The target is a DUF357 domain-containing protein from a Candidatus Bathyarchaeota archaeon.

Target sequence: MGWEDDKMKMESLIEKYVQKTEAVLKKIELAEKPVFDSSKIDEVVNEAKRYLEDAKYYLSKRRLETSLASVAYSEGLLDALRMLDLVKFEW

Starting antibody Fv: VH: EVQLVQSGAEVKKPGESLKISCKGSGYTFTDDEIGWVRQMPGKGLEWMGIISPDNSLTRYSPSFQGQVTISADKSITTAYLQWSSLKASDTAMYYCARRLIRSALDYWGQGTLVTVSS VL: DIVMTQTPLSSPVTLGQPASISCRSSQSLLAPPGVEALSWLQQRPGQPPRLLIYDASYRASGVPDRFSGSGAGTDFTLKISRVEAEDVGVYYCMQLKQHPFTFGGGTKVEIK

Computed backbone of the complex, before any changes:
């Protein structure tokens, strides 16, 4: 895949994610039942761990953009939990 | 070298319990999830569920929720699939597989054939 | 559940000729961090499944380059450029975007 093709592919991917996120924001609704089940918190923490392990793998394969996006997503999941006071840690 | 070695074939009667194993080696066992897949004779692959060995967090396919138990013992790098009461319809090949990244099961065990007959 | 539909069900192929297998999903498989959460598996007769392709288009370690994957969103293709005798078996697509993970019904590749 050529240098120019990689760049156009990345731009198209970014556009897809922007559109998906805009669509989600238009229809997002607050849940009426608060989440107090610690197992759901554990599931989100586990998902963050998985994205971290994915980032290590993609780095080892020199897929740097995918690696960076993976660890950024992992940090986003953890930071959201921290902002909600559902877990405790410092960056 | 990454390996997943499963316990040997089992012949059982309906109503008996069974626990089969999947031993991982050649990697850090707690870094990766272990999934279980059923293949009934002459049929395709069916997802059963998955475990994170680090904290034993499990997720079951709805079809298998309450039908089997998935567990792991990280001190001996082993995942388990367990039935409390086997049925003839549980006759199948069962595979464990390592989830290296969210989008891939990269290493598979050799399979454990479970035969349940009256 | 994401439904995975494979075609054809059977693909008899003359040795050295190409084979092409299609997989369609009922929902987009584009997942964070911008990867297609689609794998292709090979199951040779009497053997466990083996990973061929991950992230829709990346060959797993040790997989010959005659295997290639392509596609995005809901439409994916596995191609074997020159079928060899050892390629006989059943091929499955699998989505790993969301639980429960689901497989396509399989495509049997055989030599005619």
């Amino acid at each position: 895949m050529g240098w120019e093709d990689d760049k156009m592919k990345m731009e198209s991917l970014i556009e897809k994610y922007v559109q998906k996120t805009e669509a989600v924001l238009k229809k997002i609704e607050l849940a009426e039942k608060p989440v107090f089940d610690s197992s759901k918190i554990d599931e989100v923490v586990n998902e963050a761990k998985r994205y971290l392990e994915d980032a290590k793998y993609y780095l080892s394969k020199r897929r740097l953009e995918t690696s960076l996006a993976s660890v950024a997503y992992s940090e986003g999941l953890l930071d959201a939990l921290r902002m909600l006071d559902l877990v405790k840690f410092e960056w | 070298e990454v390996q997943l070695v499963q316990s040997g074939a089992e012949v059982k009667k309906p109503g008996e319990s069974l626990k089969i194993s999947c031993k991982g080696s050649g990697y850090t066992f707690t870094d990766d999830e272990i999934g279980w897949v059923r293949q009934m004779p002459g049929k395709g692959l069916e997802w059963m569920g998955i475990i994170s060995p680090d904290n034993s967090l499990t997720r079951y396919s709805p079809s298998f929720q309450g039908q089997v138990t998935i567990s792991a013992d990280k001190s001996i790098t082993t995942a388990y699939l367990q039935w409390s009461s086997l049925k003839a319809s549980d006759t199948a090949m069962y595979y464990c597989a390592r989830r290296l990244i969210r989008s891939a099961l990269d290493y598979w065990g050799q399979g454990t054939l479970v035969t349940v007959s009256s | 559940d994401i439904v995975m539909t494979q075609t054809p069900l059977s693909s008899p192929v003359t040795l050295g000729q190409p084979a092409s297998i299609s997989c369609r999903s009922s929902q987009s498989l584009l997942a964070p961090p911008g990867v297609e959460a689609l794998s292709w598996l090979q199951q040779r007769p009497g053997q466990p499944p083996r990973l061929l392709i991950y992230d829709a288009s990346y060959r797993a370690s040790g997989v010959p380059d005659r295997f290639s994957g392509s596609g995005a969103g809901t439409d994916f293709t596995l191609k074997i450029s020159r079928v060899e005798a050892e390629d006989v078996g059943v091929y499955y697509c699998m989505q790993l975007k969301q639980h429960p993970f689901t497989f396509g019904g399989g495509t049997k590749v055989e030599i005619k």

All structures and binding outcomes described here are computed predictions, not measurements.

The first mutant is HC p.Ile101Tyr/LC p.Tyr58Glu, with the antibody's heavy chain (HC) and light chain (LC) each numbered sequentially. In the starting template, HC Ile101 rests against target Asp54, Tyr57 and Tyr58, and LC Tyr58 against target Arg63. The mutant scores far below the template and is set aside. No reliable binding pose emerges, so crowding by the new ring and loss of the old one remain equally possible causes.

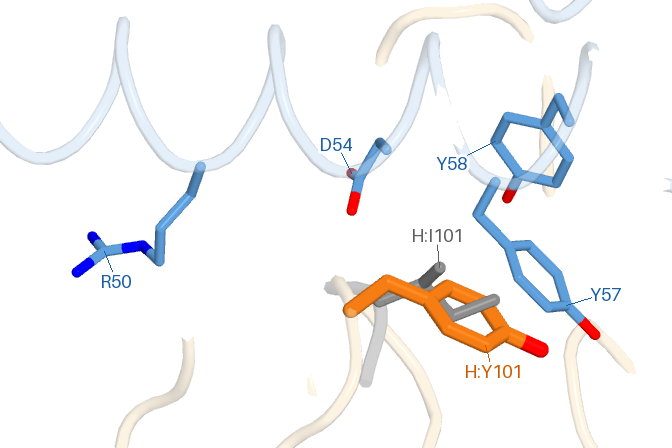
HC p.Ile101Tyr near target Arg50, Asp54, Tyr57 and Tyr58, with the old side chain gray, the new one orange and target residues blue. Dashes in these pictures mark polar contacts in a single prediction; a bond that most other predictions lack is treated as absent in the text.

In HC p.Ser52Asp/LC p.Tyr54Ile, the original serine hydrogen-bonds to target Asn46, while the tyrosine packs against and hydrogen-bonds to target Tyr57. The pair is predicted to be tolerated, scoring about level with the template, which stays. HC Asp52 forms salt bridges with target Lys49 and Arg50, but LC Ile54 only grazes target Tyr57. A gain at one site may cancel a loss at the other.

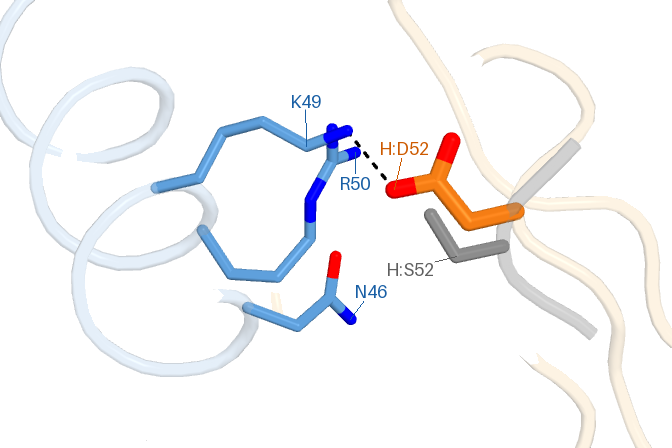
HC p.Ser52Asp beside target Asn46, Lys49 and Arg50.

HC p.Asp32His/p.Ser52Asp replaces the same serine along with an aspartate that has no lasting target contact. This combination is predicted to improve binding and becomes the template. HC Asp52 bridges to target Lys49 and Arg50, and both it and HC Asn55 hydrogen-bond to target Asn46. HC His32 merely brushes target Arg50. Charge pairing is a plausible explanation, although this mutant cannot divide the credit between its substitutions.

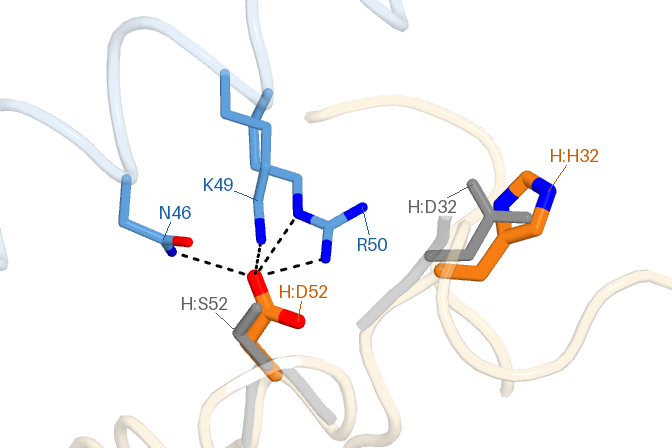
HC p.Asp32His/p.Ser52Asp with target Asn46, Lys49 and Arg50.

LC p.Pro32Ala removes a ring that lies against target Tyr51 and Tyr73. It scores below the template, so proline stays. Alanine reaches only Tyr73 of that pair. Nearby, LC Ala31 loses its backbone hydrogen bond to target Tyr17, and LC Leu30 leaves target Leu13. Because proline restricts the backbone, it probably positions its neighbors as well as supplying contact surface.

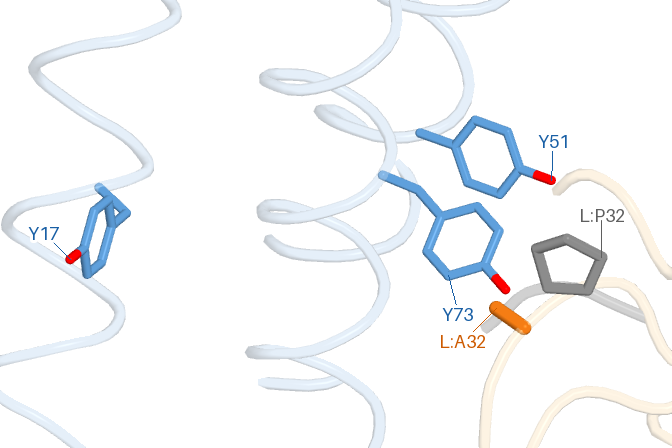
LC p.Pro32Ala among target Tyr17, Tyr51 and Tyr73.

LC p.Asp55Tyr changes a residue that hydrogen-bonds to target Tyr58 and forms a salt bridge with target Arg63. The substitution is predicted to be severely damaging and is dropped. The antibody can no longer be placed with confidence. A bulky, neutral ring presumably cannot stand in for a compact carboxylate serving both partners.

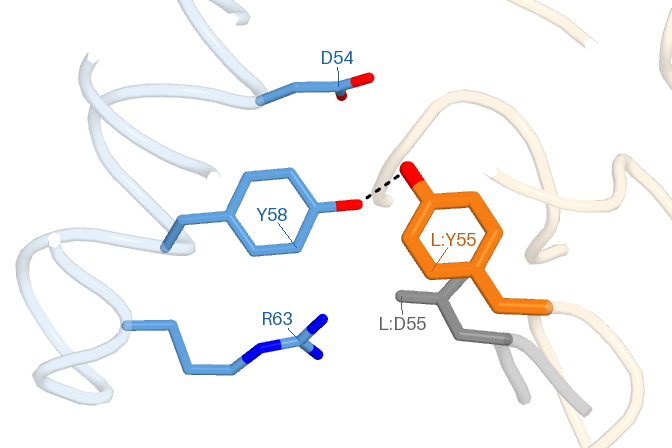
LC p.Asp55Tyr near target Asp54, Tyr58 and Arg63.

LC p.Leu30Gly removes the side chain that contacts target Leu13 and Tyr17. It is predicted to impair binding, and leucine is retained. The glycine backbone hydrogen-bonds to target Lys20, and LC Glu36 gains a salt bridge to target Lys16. These polar contacts apparently do not repay the lost hydrophobic packing, and glycine may also loosen the loop.

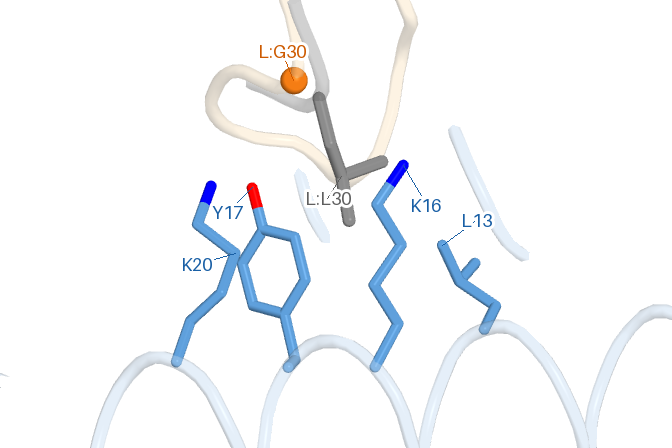
LC p.Leu30Gly with target Leu13, Lys16, Tyr17 and Lys20.

LC p.Pro33His/p.Asp55Phe replaces a proline lying on target Thr66, Ala69 and Ser70, together with the aspartate that engages target Tyr58 and Arg63. The mutant scores far below the template and is discarded. Its pose is too uncertain to assign contacts. Since tyrosine alone at LC 55 is so damaging, phenylalanine there is a reasonable suspect, but the histidine may contribute.

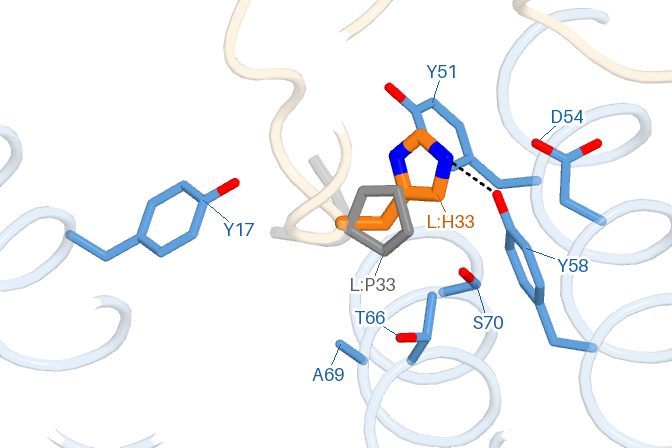
LC p.Pro33His with target residues including Tyr51, Thr66, Ala69 and Ser70.

In HC p.Leu100Phe/LC p.Tyr58Arg, the outgoing leucine touches target Tyr57 and the outgoing tyrosine target Arg63. Together the substitutions are predicted to impair binding severely, and neither is kept. There is no dependable pose to inspect. The new arginine could repel target Arg63, or phenylalanine could fit poorly. Both mutants that replace LC Tyr58 fare badly, but neither isolates it.

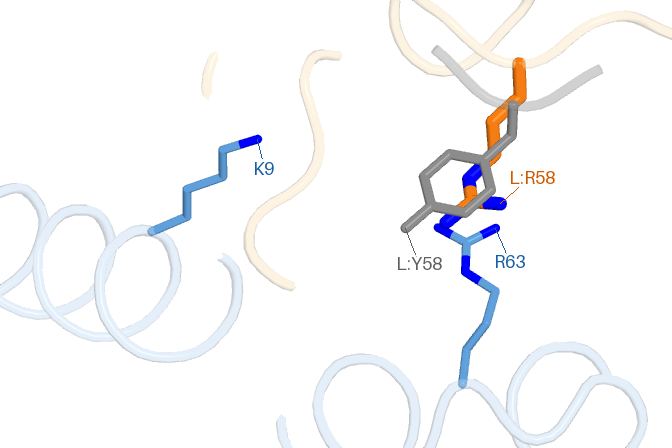
LC p.Tyr58Arg near target Lys9 and Arg63.

HC p.Thr30Glu alters a residue that only skims target Arg50. The score is essentially unchanged, and the template keeps threonine. Glutamate makes the same marginal contact without forming a salt bridge, which suggests that an opposite charge needs suitable geometry to help.

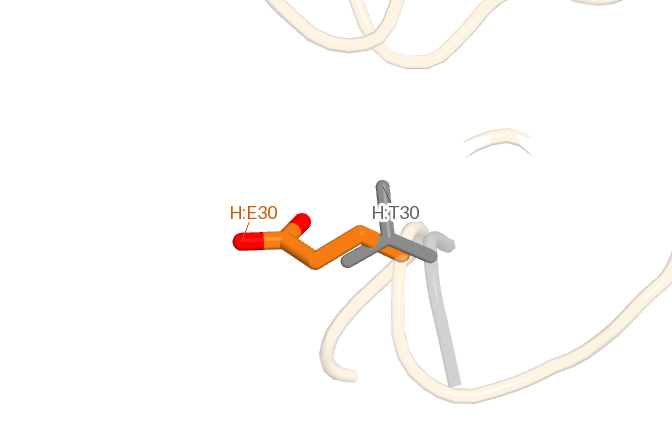
HC p.Thr30Glu, with no target residue close enough to be drawn.

LC p.Val35Phe enlarges a side chain in faint contact with target Tyr17, Tyr58, Arg63 and Thr66. This is predicted to be damaging, so valine remains. Phenylalanine only brushes target Tyr17 and Tyr58. Packing on target Tyr51 passes from LC Pro32 to LC Pro33, with the former making a backbone hydrogen bond instead. The extra bulk seems to shift the loop without earning a firm contact of its own.

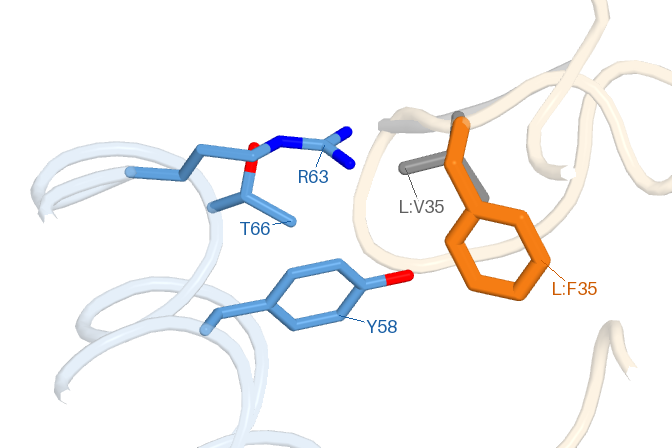
LC p.Val35Phe beside target Tyr58, Arg63 and Thr66.

LC p.Pro33Asn puts an amide in place of the ring that rests on target Thr66, Ala69 and Ser70. It scores above the template and is carried forward. Asparagine packs against target Tyr51, Ala69 and Ser70 and hydrogen-bonds to that serine, while LC Pro32 gives up its packing on target Tyr51 in this model. The likely benefit is a side chain that both fits the space and satisfies a polar partner.

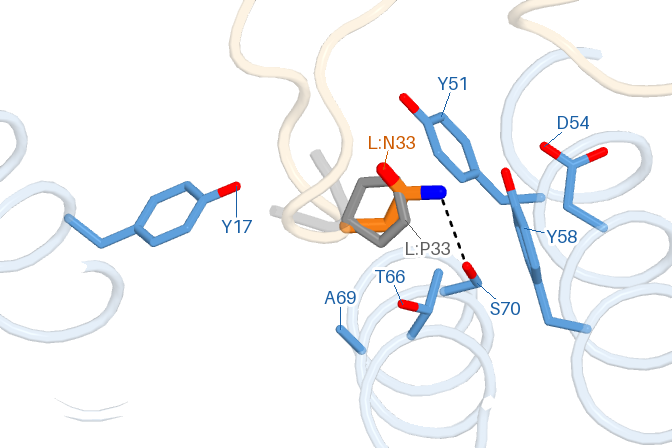
LC p.Pro33Asn with target residues including Tyr51, Thr66, Ala69 and Ser70.

HC p.Arg102Thr shortens a residue that forms a salt bridge with target Glu47, lies against target Arg50, Tyr51 and Asp54, and makes a backbone hydrogen bond with that aspartate. The substitution is predicted to be advantageous and joins the template. Threonine loses the salt bridge, keeps the other contacts and adds a side-chain hydrogen bond to target Asp54. Hydrogen bonds also appear from HC Ser103 to target Tyr58 and from HC Glu33 to target Asn46. A small, neutral residue may seat the loop better and avoid placing positive charge beside target Arg50.

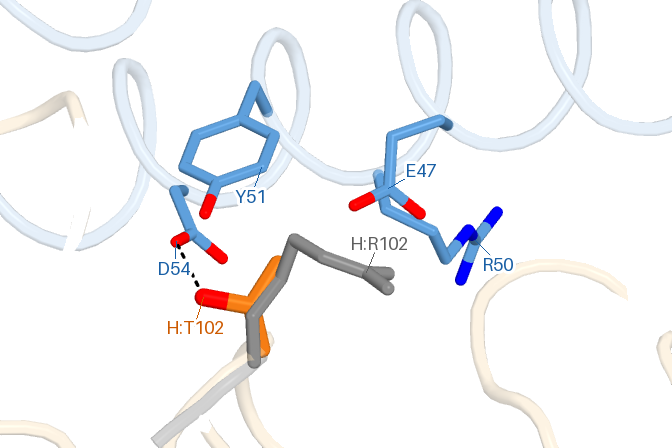
HC p.Arg102Thr among target Glu47, Arg50, Tyr51 and Asp54.

HC p.Asp52Ser restores the starting residue where aspartate now touches target Asn46 and pairs with target Lys49 and Arg50. The reversion scores below the template, and aspartate stays. Serine hydrogen-bonds to target Asn46 but loses the salt bridges. Target Arg50 pairs with HC Glu33 instead and lies near the like-charged HC Arg99. This single substitution isolates a contribution from HC Asp52, most likely through its charge.

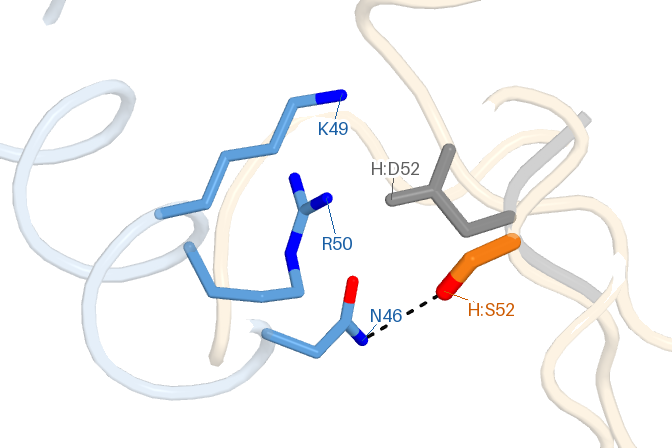
HC p.Asp52Ser beside target Asn46, Lys49 and Arg50.

LC p.Asn33Ile exchanges the amide that contacts target Tyr51, Ala69 and Ser70 for a hydrocarbon of similar size. It is predicted to impair binding and is not adopted. Isoleucine touches the same residues but cannot hydrogen-bond to target Ser70. The contact between LC Pro32 and target Tyr51, present in the current template, also disappears. Asparagine's advantage over both proline and isoleucine points to its hydrogen bond.

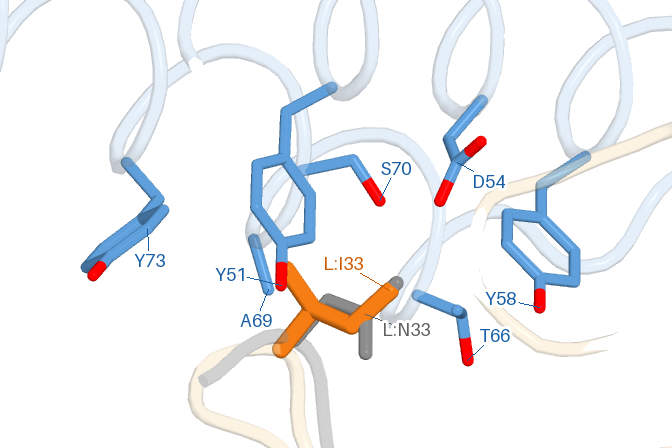
LC p.Asn33Ile with target residues including Tyr51, Ala69, Ser70 and Tyr73.

In HC p.Arg99Lys/p.Ile101Tyr, the original arginine scarcely reaches target Arg50, whereas the isoleucine sits against target Asp54, Tyr57 and Tyr58. The pair is predicted to be highly damaging, and the template stands. HC Lys99 has no persistent contact, and HC Tyr101 lies on target Glu53 and Asp54, away from both target tyrosines. HC Glu33 and Asp52 also lose contacts with target Asn46. A poor fit of tyrosine at HC 101 would explain both mutants containing it, though it is never tested alone.

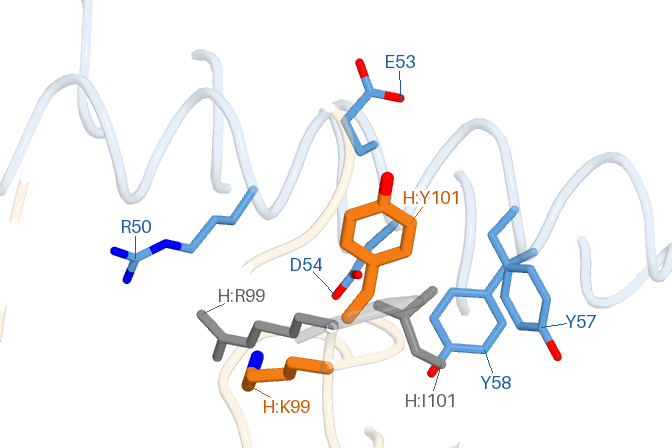
HC p.Arg99Lys/p.Ile101Tyr with target Arg50, Glu53, Asp54, Tyr57 and Tyr58.

HC p.Asn55Ser trims a residue at the fringe of target Asn46. It is predicted to be tolerated, with no clear gain, so asparagine remains. Serine is equally peripheral. Elsewhere, LC Asn33 gains a hydrogen bond to target Asp54, HC Glu33 and Asp52 lose contacts with target Asn46, and HC Asp52 loses its bridge to target Arg50. These shifts do not readily explain the level outcome.

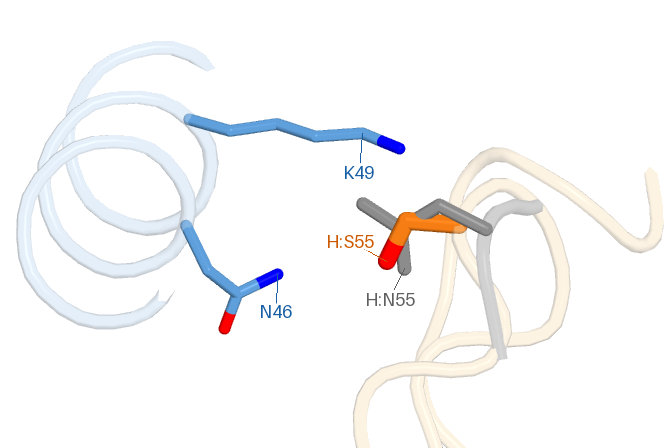
HC p.Asn55Ser near target Asn46 and Lys49.

The best design overall carries HC p.Asp32His/p.Ser52Asp/p.Arg102Thr and LC p.Pro33Asn. It scores far above the starting antibody, and its interface is predicted with confidence.

Its sequence: VH: EVQLVQSGAEVKKPGESLKISCKGSGYTFTDHEIGWVRQMPGKGLEWMGIIDPDNSLTRYSPSFQGQVTISADKSITTAYLQWSSLKASDTAMYYCARRLITSALDYWGQGTLVTVSS VL: DIVMTQTPLSSPVTLGQPASISCRSSQSLLAPNGVEALSWLQQRPGQPPRLLIYDASYRASGVPDRFSGSGAGTDFTLKISRVEAEDVGVYYCMQLKQHPFTFGGGTKVEIK

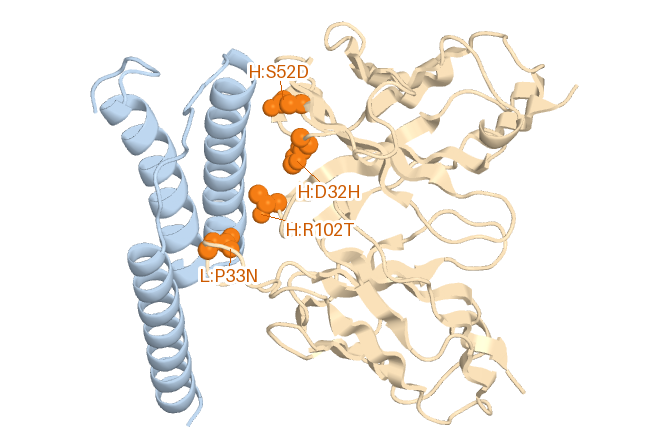
The whole final complex, with the target pale blue, the binder pale orange and side chains that differ from the start as orange spheres.

Against this target, the predictions favor acidic side chains placed directly at its basic residues. HC Asp52 pairs with target Lys49 and Arg50, supported by HC Asp54 at the same lysine, and LC Asp55 engages target Arg63 and Tyr58. They also favor compact polar residues that pack and hydrogen-bond at once: threonine at HC 102 against target Asp54, and asparagine at LC 33 against target Ser70.

Around these polar contacts, the predictions favor closely fitted nonpolar surface, with LC Leu30 on target Leu13 and Tyr17 and rigid LC Pro32 on target Tyr51 and Tyr73. HC Leu100, HC Ile101, LC Tyr54 and LC Tyr58 cover the target's Tyr57, Tyr58 and Arg63 patch and appear worth keeping, although the evidence comes only from paired substitutions. HC 30 and HC 55 tolerate the alternatives tried. The changes to avoid are trimming LC Leu30 or Pro32, removing the charge at HC 52 or LC 55, and introducing aromatic bulk at LC 35, LC 55 or, less certainly, HC 101.